# Reading a minibinder interface with ribosomal protein uS17

Our target is the bacterial small ribosomal subunit protein uS17.

Target sequence: MEKATHKRRFEGIVVSTKMQKTVVVRVDRVKVHPKYGKRFTVSKNYKAHDETGMCHEKDRVLIEETRPISRDKRWRVISVLTQQKD

Starting minibinder: GEEMMDAEEVLLEFPWYEDLIAAGELTQGDRALLSERVDEYERDLAAGRIEVNPEQADVLEFLVREFKRVLQ

Predicted complex (target, then binder):
């Protein structure tokens, strides 16, 4: 039986491109409390490797979990979902 | 390991697994990883290495209970 695993993928917004081949991506998720029905938002910034260097601030991107590239970088950009024009 | 669990990361990771379960895509490998992550979360919570507020705790407790049912 195959023991393949899914790699986690998150959609987020690029908030910084100041580092070489590294972007900071803010991932937000809205969760509905299972008992009370209230909405709350969880946010976390991830450092992700941007091999192509094509990401710009405010781009919407998909990041995927990978082996650590550095101590702080365990994610990579695998696609740009919405590019900022200009 | 060197990977540290914080409340925000768990609150993104566990719903991701929930989505995978709902889609019927949880593999045997995913099940093994989820089991390890749940165990790690419970150990870290008991040790005070993860701080959660009451609303976060309620959500995570619900998800962990659901996962344990799926993983049995």
């Amino acid at each position: 039986m195959e023991k393949a695993t899914h790699k986690r993928r998150f959609e987020g917004i690029v908030v910084s491109t100041k580092m070489q081949k590294t972007v900071v991506v803010r991932v937000d998720r809205v969760k509905v409390h299972p008992k009370y029905g209230k909405r709350f938002t969880v946010s976390k910034n991830y450092k992700a490797h941007d091999e192509t260097g094509m990401c710009h601030e405010k781009d919407r991107v998909l990041i995927e979990e990978t082996r650590p590239i550095s101590r702080d970088k365990r994610w990579r950009v695998i696609s740009v979902l919405t590019q900022q024009k200009d | 390991g060197e990977e540290m669990m914080d409340a925000e990361e768990v609150l993104l990771e566990f719903p991701w697994y929930e989505d995978l379960i709902a889609a019927g895509e949880l593999t045997q490998g995913d099940r093994a990883l989820l089991s390890e992550r749940v165990d790690e979360y419970e150990r870290d919570l008991a040790a005070g290495r993860i701080e959660v507020n009451p609303e976060q705790a309620d959500v995570l407790e619900f998800l962990v209970r659901e996962f344990k049912r799926v993983l049995q």

Every structure and outcome here is a computed prediction, untested by experiment.

## 1. F62N

We begin in the binder's third helix with F62N, which is predicted to bind far worse than the start. Phe62 rests against the target's Pro34, and with asparagine there is no reliable pose. A small amide is probably a poor substitute for an aromatic face against the proline ring.

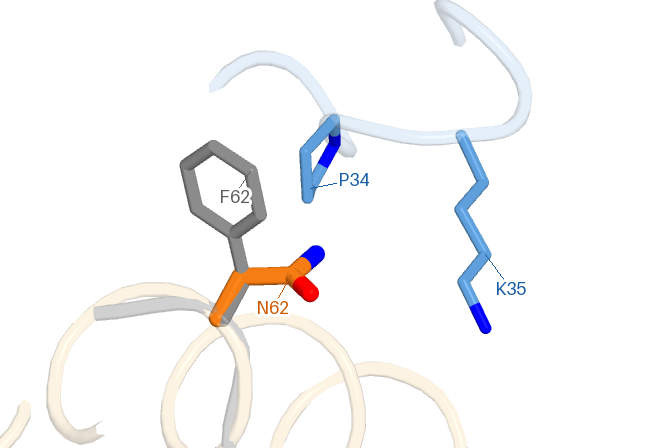
F62N overlaid on the earlier pose, with the old side chain gray, the new one orange, and target Pro34 and Lys35 blue. The close-ups each come from a single predicted structure, whose polar contacts are dashed; only those that persist from model to model count as bonds in the text.

## 2. G29E

G29E, in helix 2, ranks worse. The binder's Gly29 only grazes target Lys3, Ala4 and Thr5, and the glutamate variant cannot be placed with confidence. There may be little room for a side chain here.

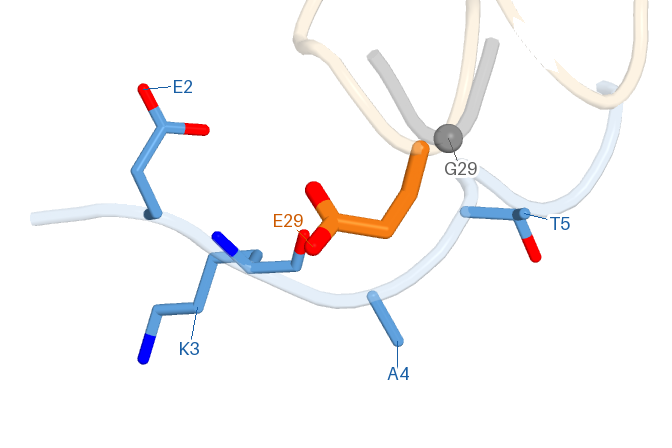
G29E beside target Glu2, Lys3, Ala4 and Thr5.

## 3. E8N

Now to helix 1, where we try E8N, and the modelled interface improves. Glu8 lies against target Val42 and Lys44. Asn8 keeps the valine contact and hydrogen-bonds to the backbone of target Ser43, suggesting that a short amide suits this strand. Elsewhere, binder Thr27 picks up target Lys3, while binder Leu12 lets go of target Arg29. This variant becomes the current lead.

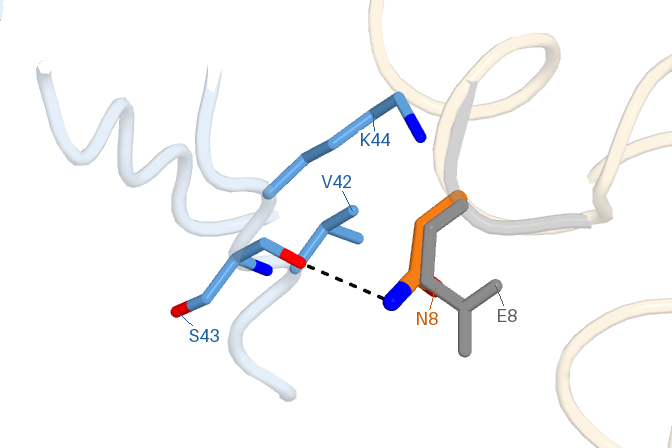
E8N with target Val42, Ser43 and Lys44.

## 4. P15E

Adding P15E to the current lead is predicted to impair binding severely. Pro15, in helix 1, touches target Arg29. You might expect glutamate to pair with that arginine, yet no dependable pose emerges. Perhaps this spot needs nonpolar contact more than another charge.

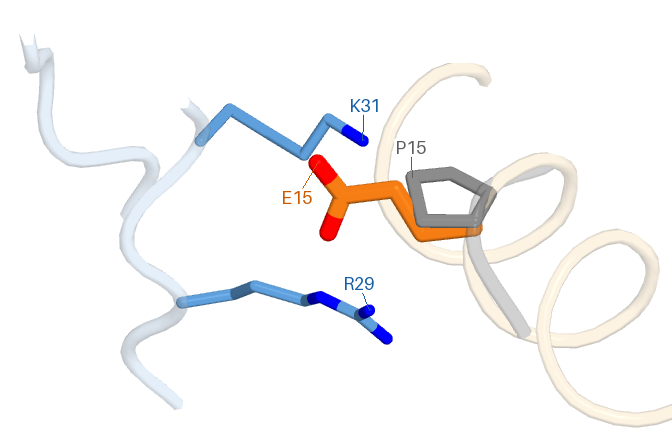
P15E overlaid on the earlier pose, near target Arg29 and Lys31.

## 5. W16E

With W16E, the modelled interface deteriorates sharply. Trp16 reaches from helix 1 across target His6, Lys7, Arg8 and Phe10, and without it the binder's placement is uncertain. Glutamate complements the nearby positive charges, but presumably cannot replace the broad surface of the indole ring.

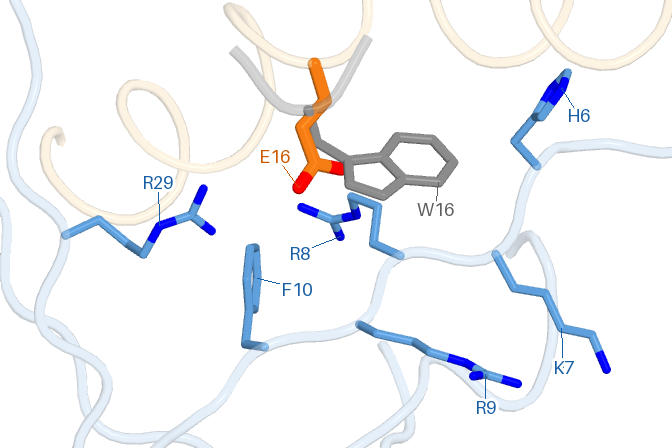
W16E among target His6, Lys7, Arg8 and Phe10.

## 6. L12W

One helical turn back, L12W ranks far worse. The binder's Leu12 nestles among target Phe10, Val27, Val42 and Tyr46, a hydrophobic patch on the strands. Tryptophan yields no convincing complex, most likely because it is too large for the space.

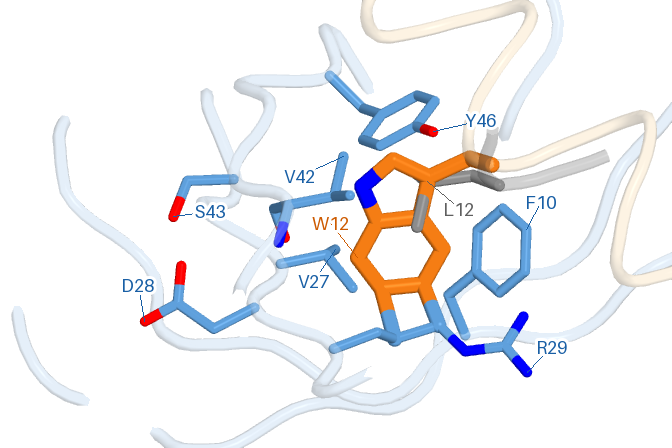
L12W facing target Phe10, Val27, Val42 and Tyr46.

## 7. L33Q

Over in helix 2, L33Q is predicted to diminish binding. Leu33 sits against target Thr5, whereas glutamine only brushes Thr5 and His6. Binder Glu9 also loses its salt bridge to target Arg8 and its hydrogen bond to target Tyr46, and binder Glu55 loses its salt bridge to target Lys38. Leucine's nonpolar contact may help seat the wider interface.

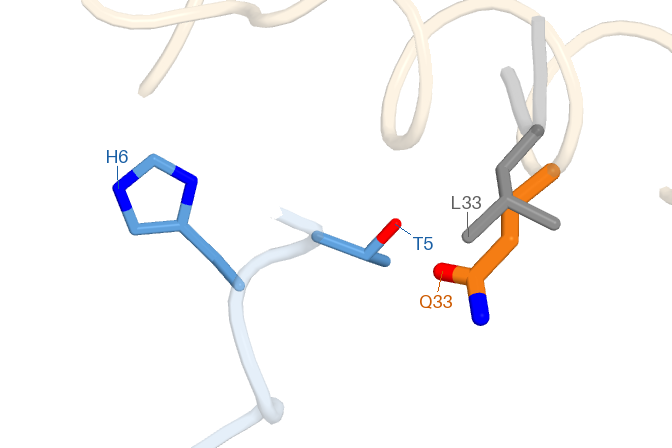
L33Q next to target Thr5 and His6.

## 8. L33T

At the same position, L33T is predicted to bind worse than the current lead. Threonine hardly reaches target Thr5. Binder Leu12 regains target Arg29, but binder Glu9 again gives up its bonds to target Arg8 and Tyr46. Both mutations suggest a preference for leucine's hydrophobic bulk.

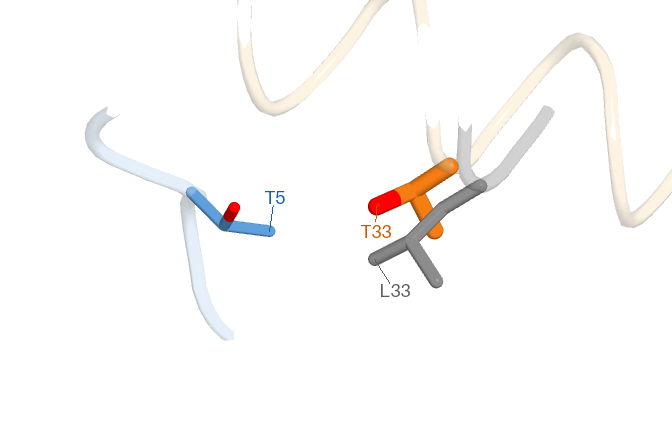
L33T with target Thr5.

## 9. L12H

L12H leaves predicted binding essentially unchanged. Histidine keeps leucine's contacts with target Phe10, Val27, Val42 and Tyr46, extends to Ser43 and Lys44, and hydrogen-bonds to Tyr46 and the Val42 backbone. Meanwhile, binder Glu9 loses its bonds to target Arg8 and Tyr46. That loss, or the cost of burying a polar ring, may cancel the gains. The current lead keeps leucine.

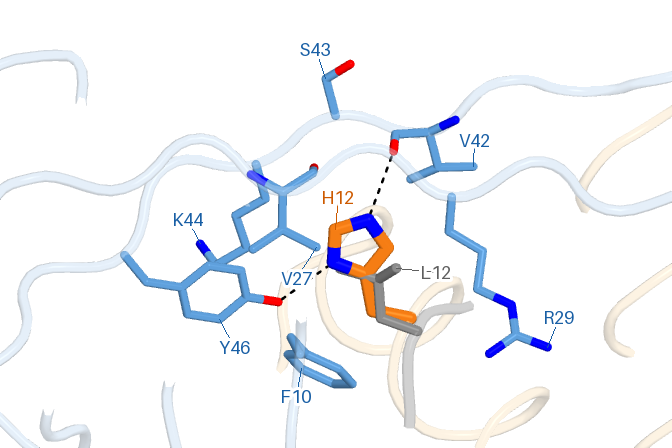
L12H amid target Phe10, Val27, Val42, Ser43, Lys44 and Tyr46.

## 10. L20E

Further along helix 1 comes L20E, and it ranks far worse. Leu20 leans on target His6, while the glutamate variant finds no trustworthy pose. A plausible reading is that the histidine ring needs a nonpolar neighbor here.

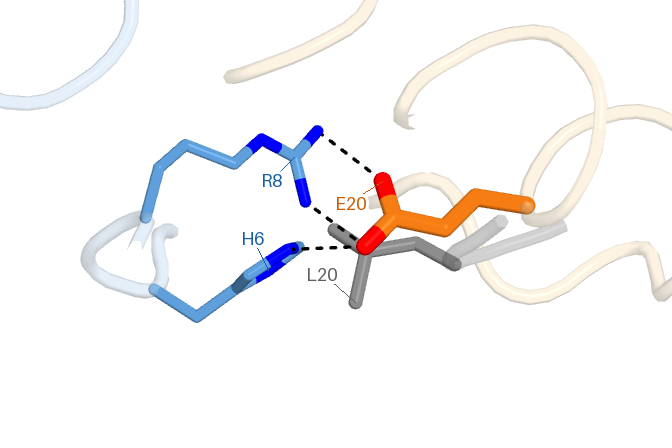
L20E near target His6 and Arg8.

## 11. E13D

E13D shortens a helix 1 side chain by one carbon, and the modelled interface deteriorates. Like glutamate, aspartate lies against target Arg8, and it even adds a salt bridge. But binder Glu9 loses its bonds to target Arg8 and Tyr46, and binder Leu12 trades target Phe10 for Arg29. The local gain seems to be outweighed by the neighbors' losses.

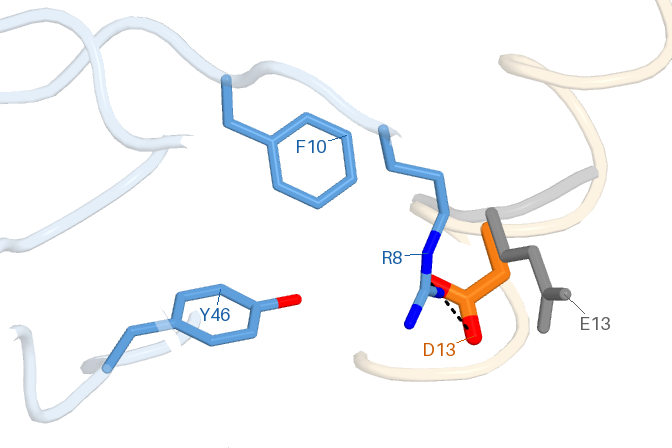
E13D with target Arg8, Phe10 and Tyr46.

## 12. G29Y

Back in helix 2, G29Y is predicted to bind far worse. Glycine just skims target Thr5 in the current lead, and tyrosine leaves the pose unresolved. As with glutamate, crowding is a reasonable guess, though so faint a contact explains little.

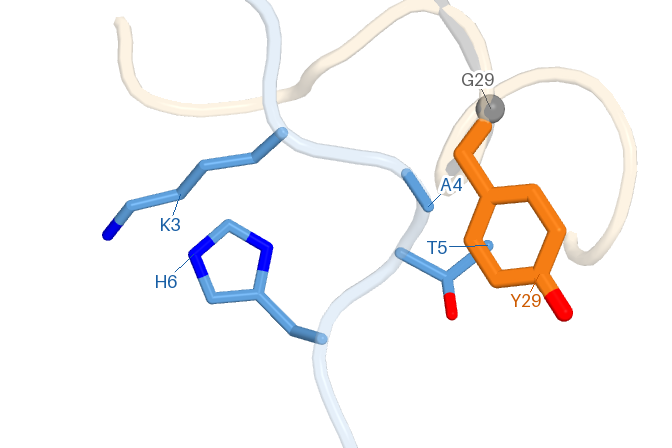
G29Y overlaid on the earlier pose, beside target Lys3, Ala4, Thr5 and His6.

## 13. E13Y

The mutation E13Y is predicted to impair binding greatly. The binder's Glu13 rests on target Arg8, and with tyrosine no arrangement is reliable. Together with the aspartate result, this suggests that both glutamate's length and its charge matter.

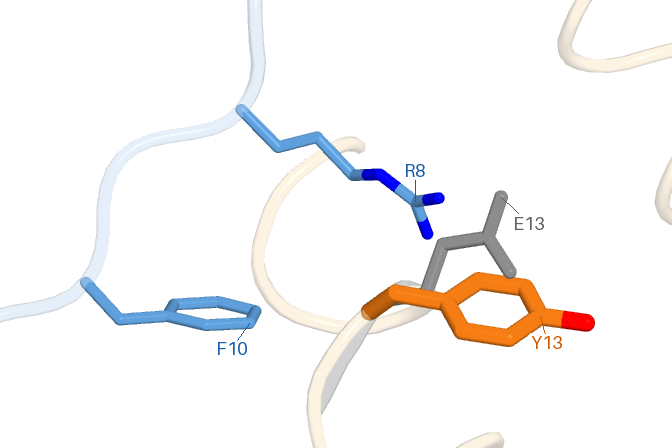
E13Y alongside target Arg8 and Phe10.

## 14. D44Y

D44Y, in helix 2, ranks better. Neither aspartate nor tyrosine makes a lasting contact with the target. Elsewhere, binder Thr27 and Leu33 lose their packing against target Lys3 and Thr5, respectively, so the contacts do not explain the gain. The current lead is now E8N/D44Y.

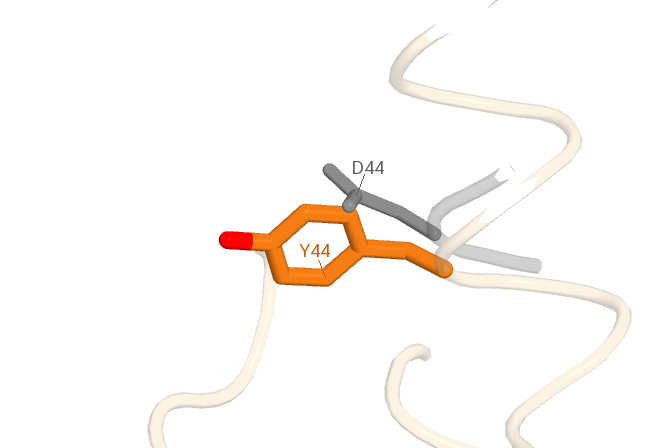
D44Y, with no target residue close enough to be drawn.

## 15. L12Y

Next is L12Y, and the modelled interface deteriorates badly. Where leucine fits against target Phe10, Val27, Val42 and Tyr46, tyrosine gives no credible pose. Recall that histidine is tolerated and tryptophan is not, so size looks like the limit.

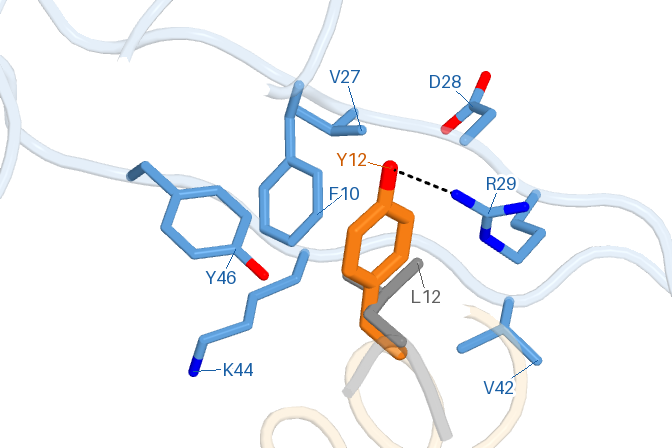
L12Y facing target Phe10, Val27, Val42 and Tyr46.

## 16. D58R

D58R reverses a charge in helix 3 and is predicted to diminish binding steeply. Asp58 touches target His33 and hydrogen-bonds to it, whereas the arginine variant has no well-defined placement. A long, positive side chain may both break that bond and be repelled by this basic target.

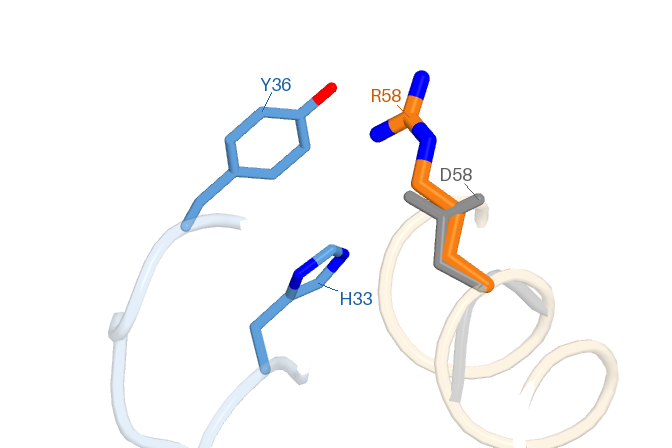
D58R overlaid on the earlier pose, near target His33 and Tyr36.

## 17. P15F

In helix 1, P15F is predicted to boost binding. Proline touches only target Arg29, while phenylalanine spreads over Arg29, Lys31, Phe40 and Val42. Unlike glutamate, its ring probably suits both the hydrophobic residues and the aliphatic stems of the basic ones.

The neighbors adjust too. Binder Asp6 and Leu33 gain packing against target Lys44 and Thr5, respectively, and binder Glu13 forms a salt bridge with target Arg8. Binder Glu9 loses its own bridge to that arginine and its contacts with target Tyr46. The mutation is kept.

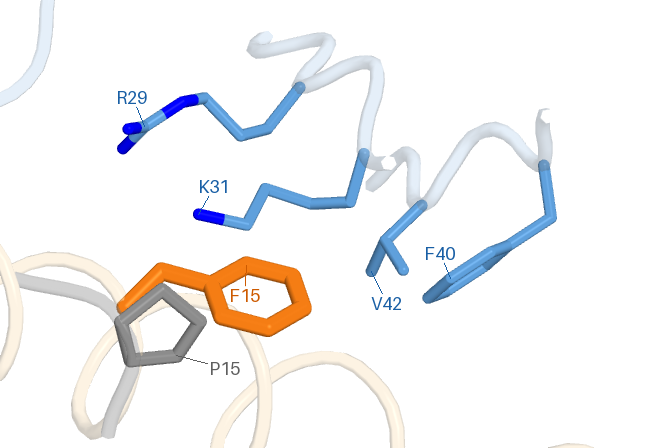
P15F with target Arg29, Lys31, Phe40 and Val42.

## What this target wants from a binder

The best design overall carries E8N/P15F/D44Y. It ranks far better than the start, and its interface is predicted with confidence.

Final sequence: GEEMMDANEVLLEFFWYEDLIAAGELTQGDRALLSERVDEYERYLAAGRIEVNPEQADVLEFLVREFKRVLQ

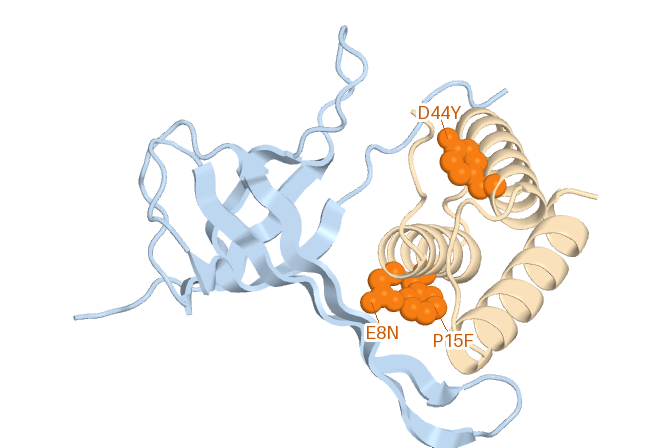
The final complex, with the target pale blue, the binder pale orange and the E8N/P15F/D44Y side chains as orange spheres.

So what do the predictions favor? Helix 1 carries much of the interface. It does best with a medium-sized residue such as Leu12 in the target's hydrophobic patch, an aromatic Phe15 against target Phe40 and Val42, and Trp16 and Leu20 on the segment around target His6. Around that core, the favored polar residues are binder Asn8, bonding to the target's Ser43 backbone, and binder Glu13, paired with target Arg8. Binder Asp6, Glu18 and Asp19 add salt bridges, and Asp30 hydrogen-bonds to target His6, though these positions go untested.

On the binder's other helices, the predictions prefer a tiny Gly29, nonpolar Leu33 and aromatic Phe62. They also favor Tyr44 over aspartate and Asp58 over arginine, although neither holds a steady target contact in the final complex.

They disfavor large rings at binder positions 12, 13 and 29, a shorter acid at 13, glutamate at 15, 16, 20 or 29, and the polar replacements tried at 33 and 62. Basic as this target is, the modelled interface does best when acidic residues surround a well-fitted nonpolar core and leave that core intact.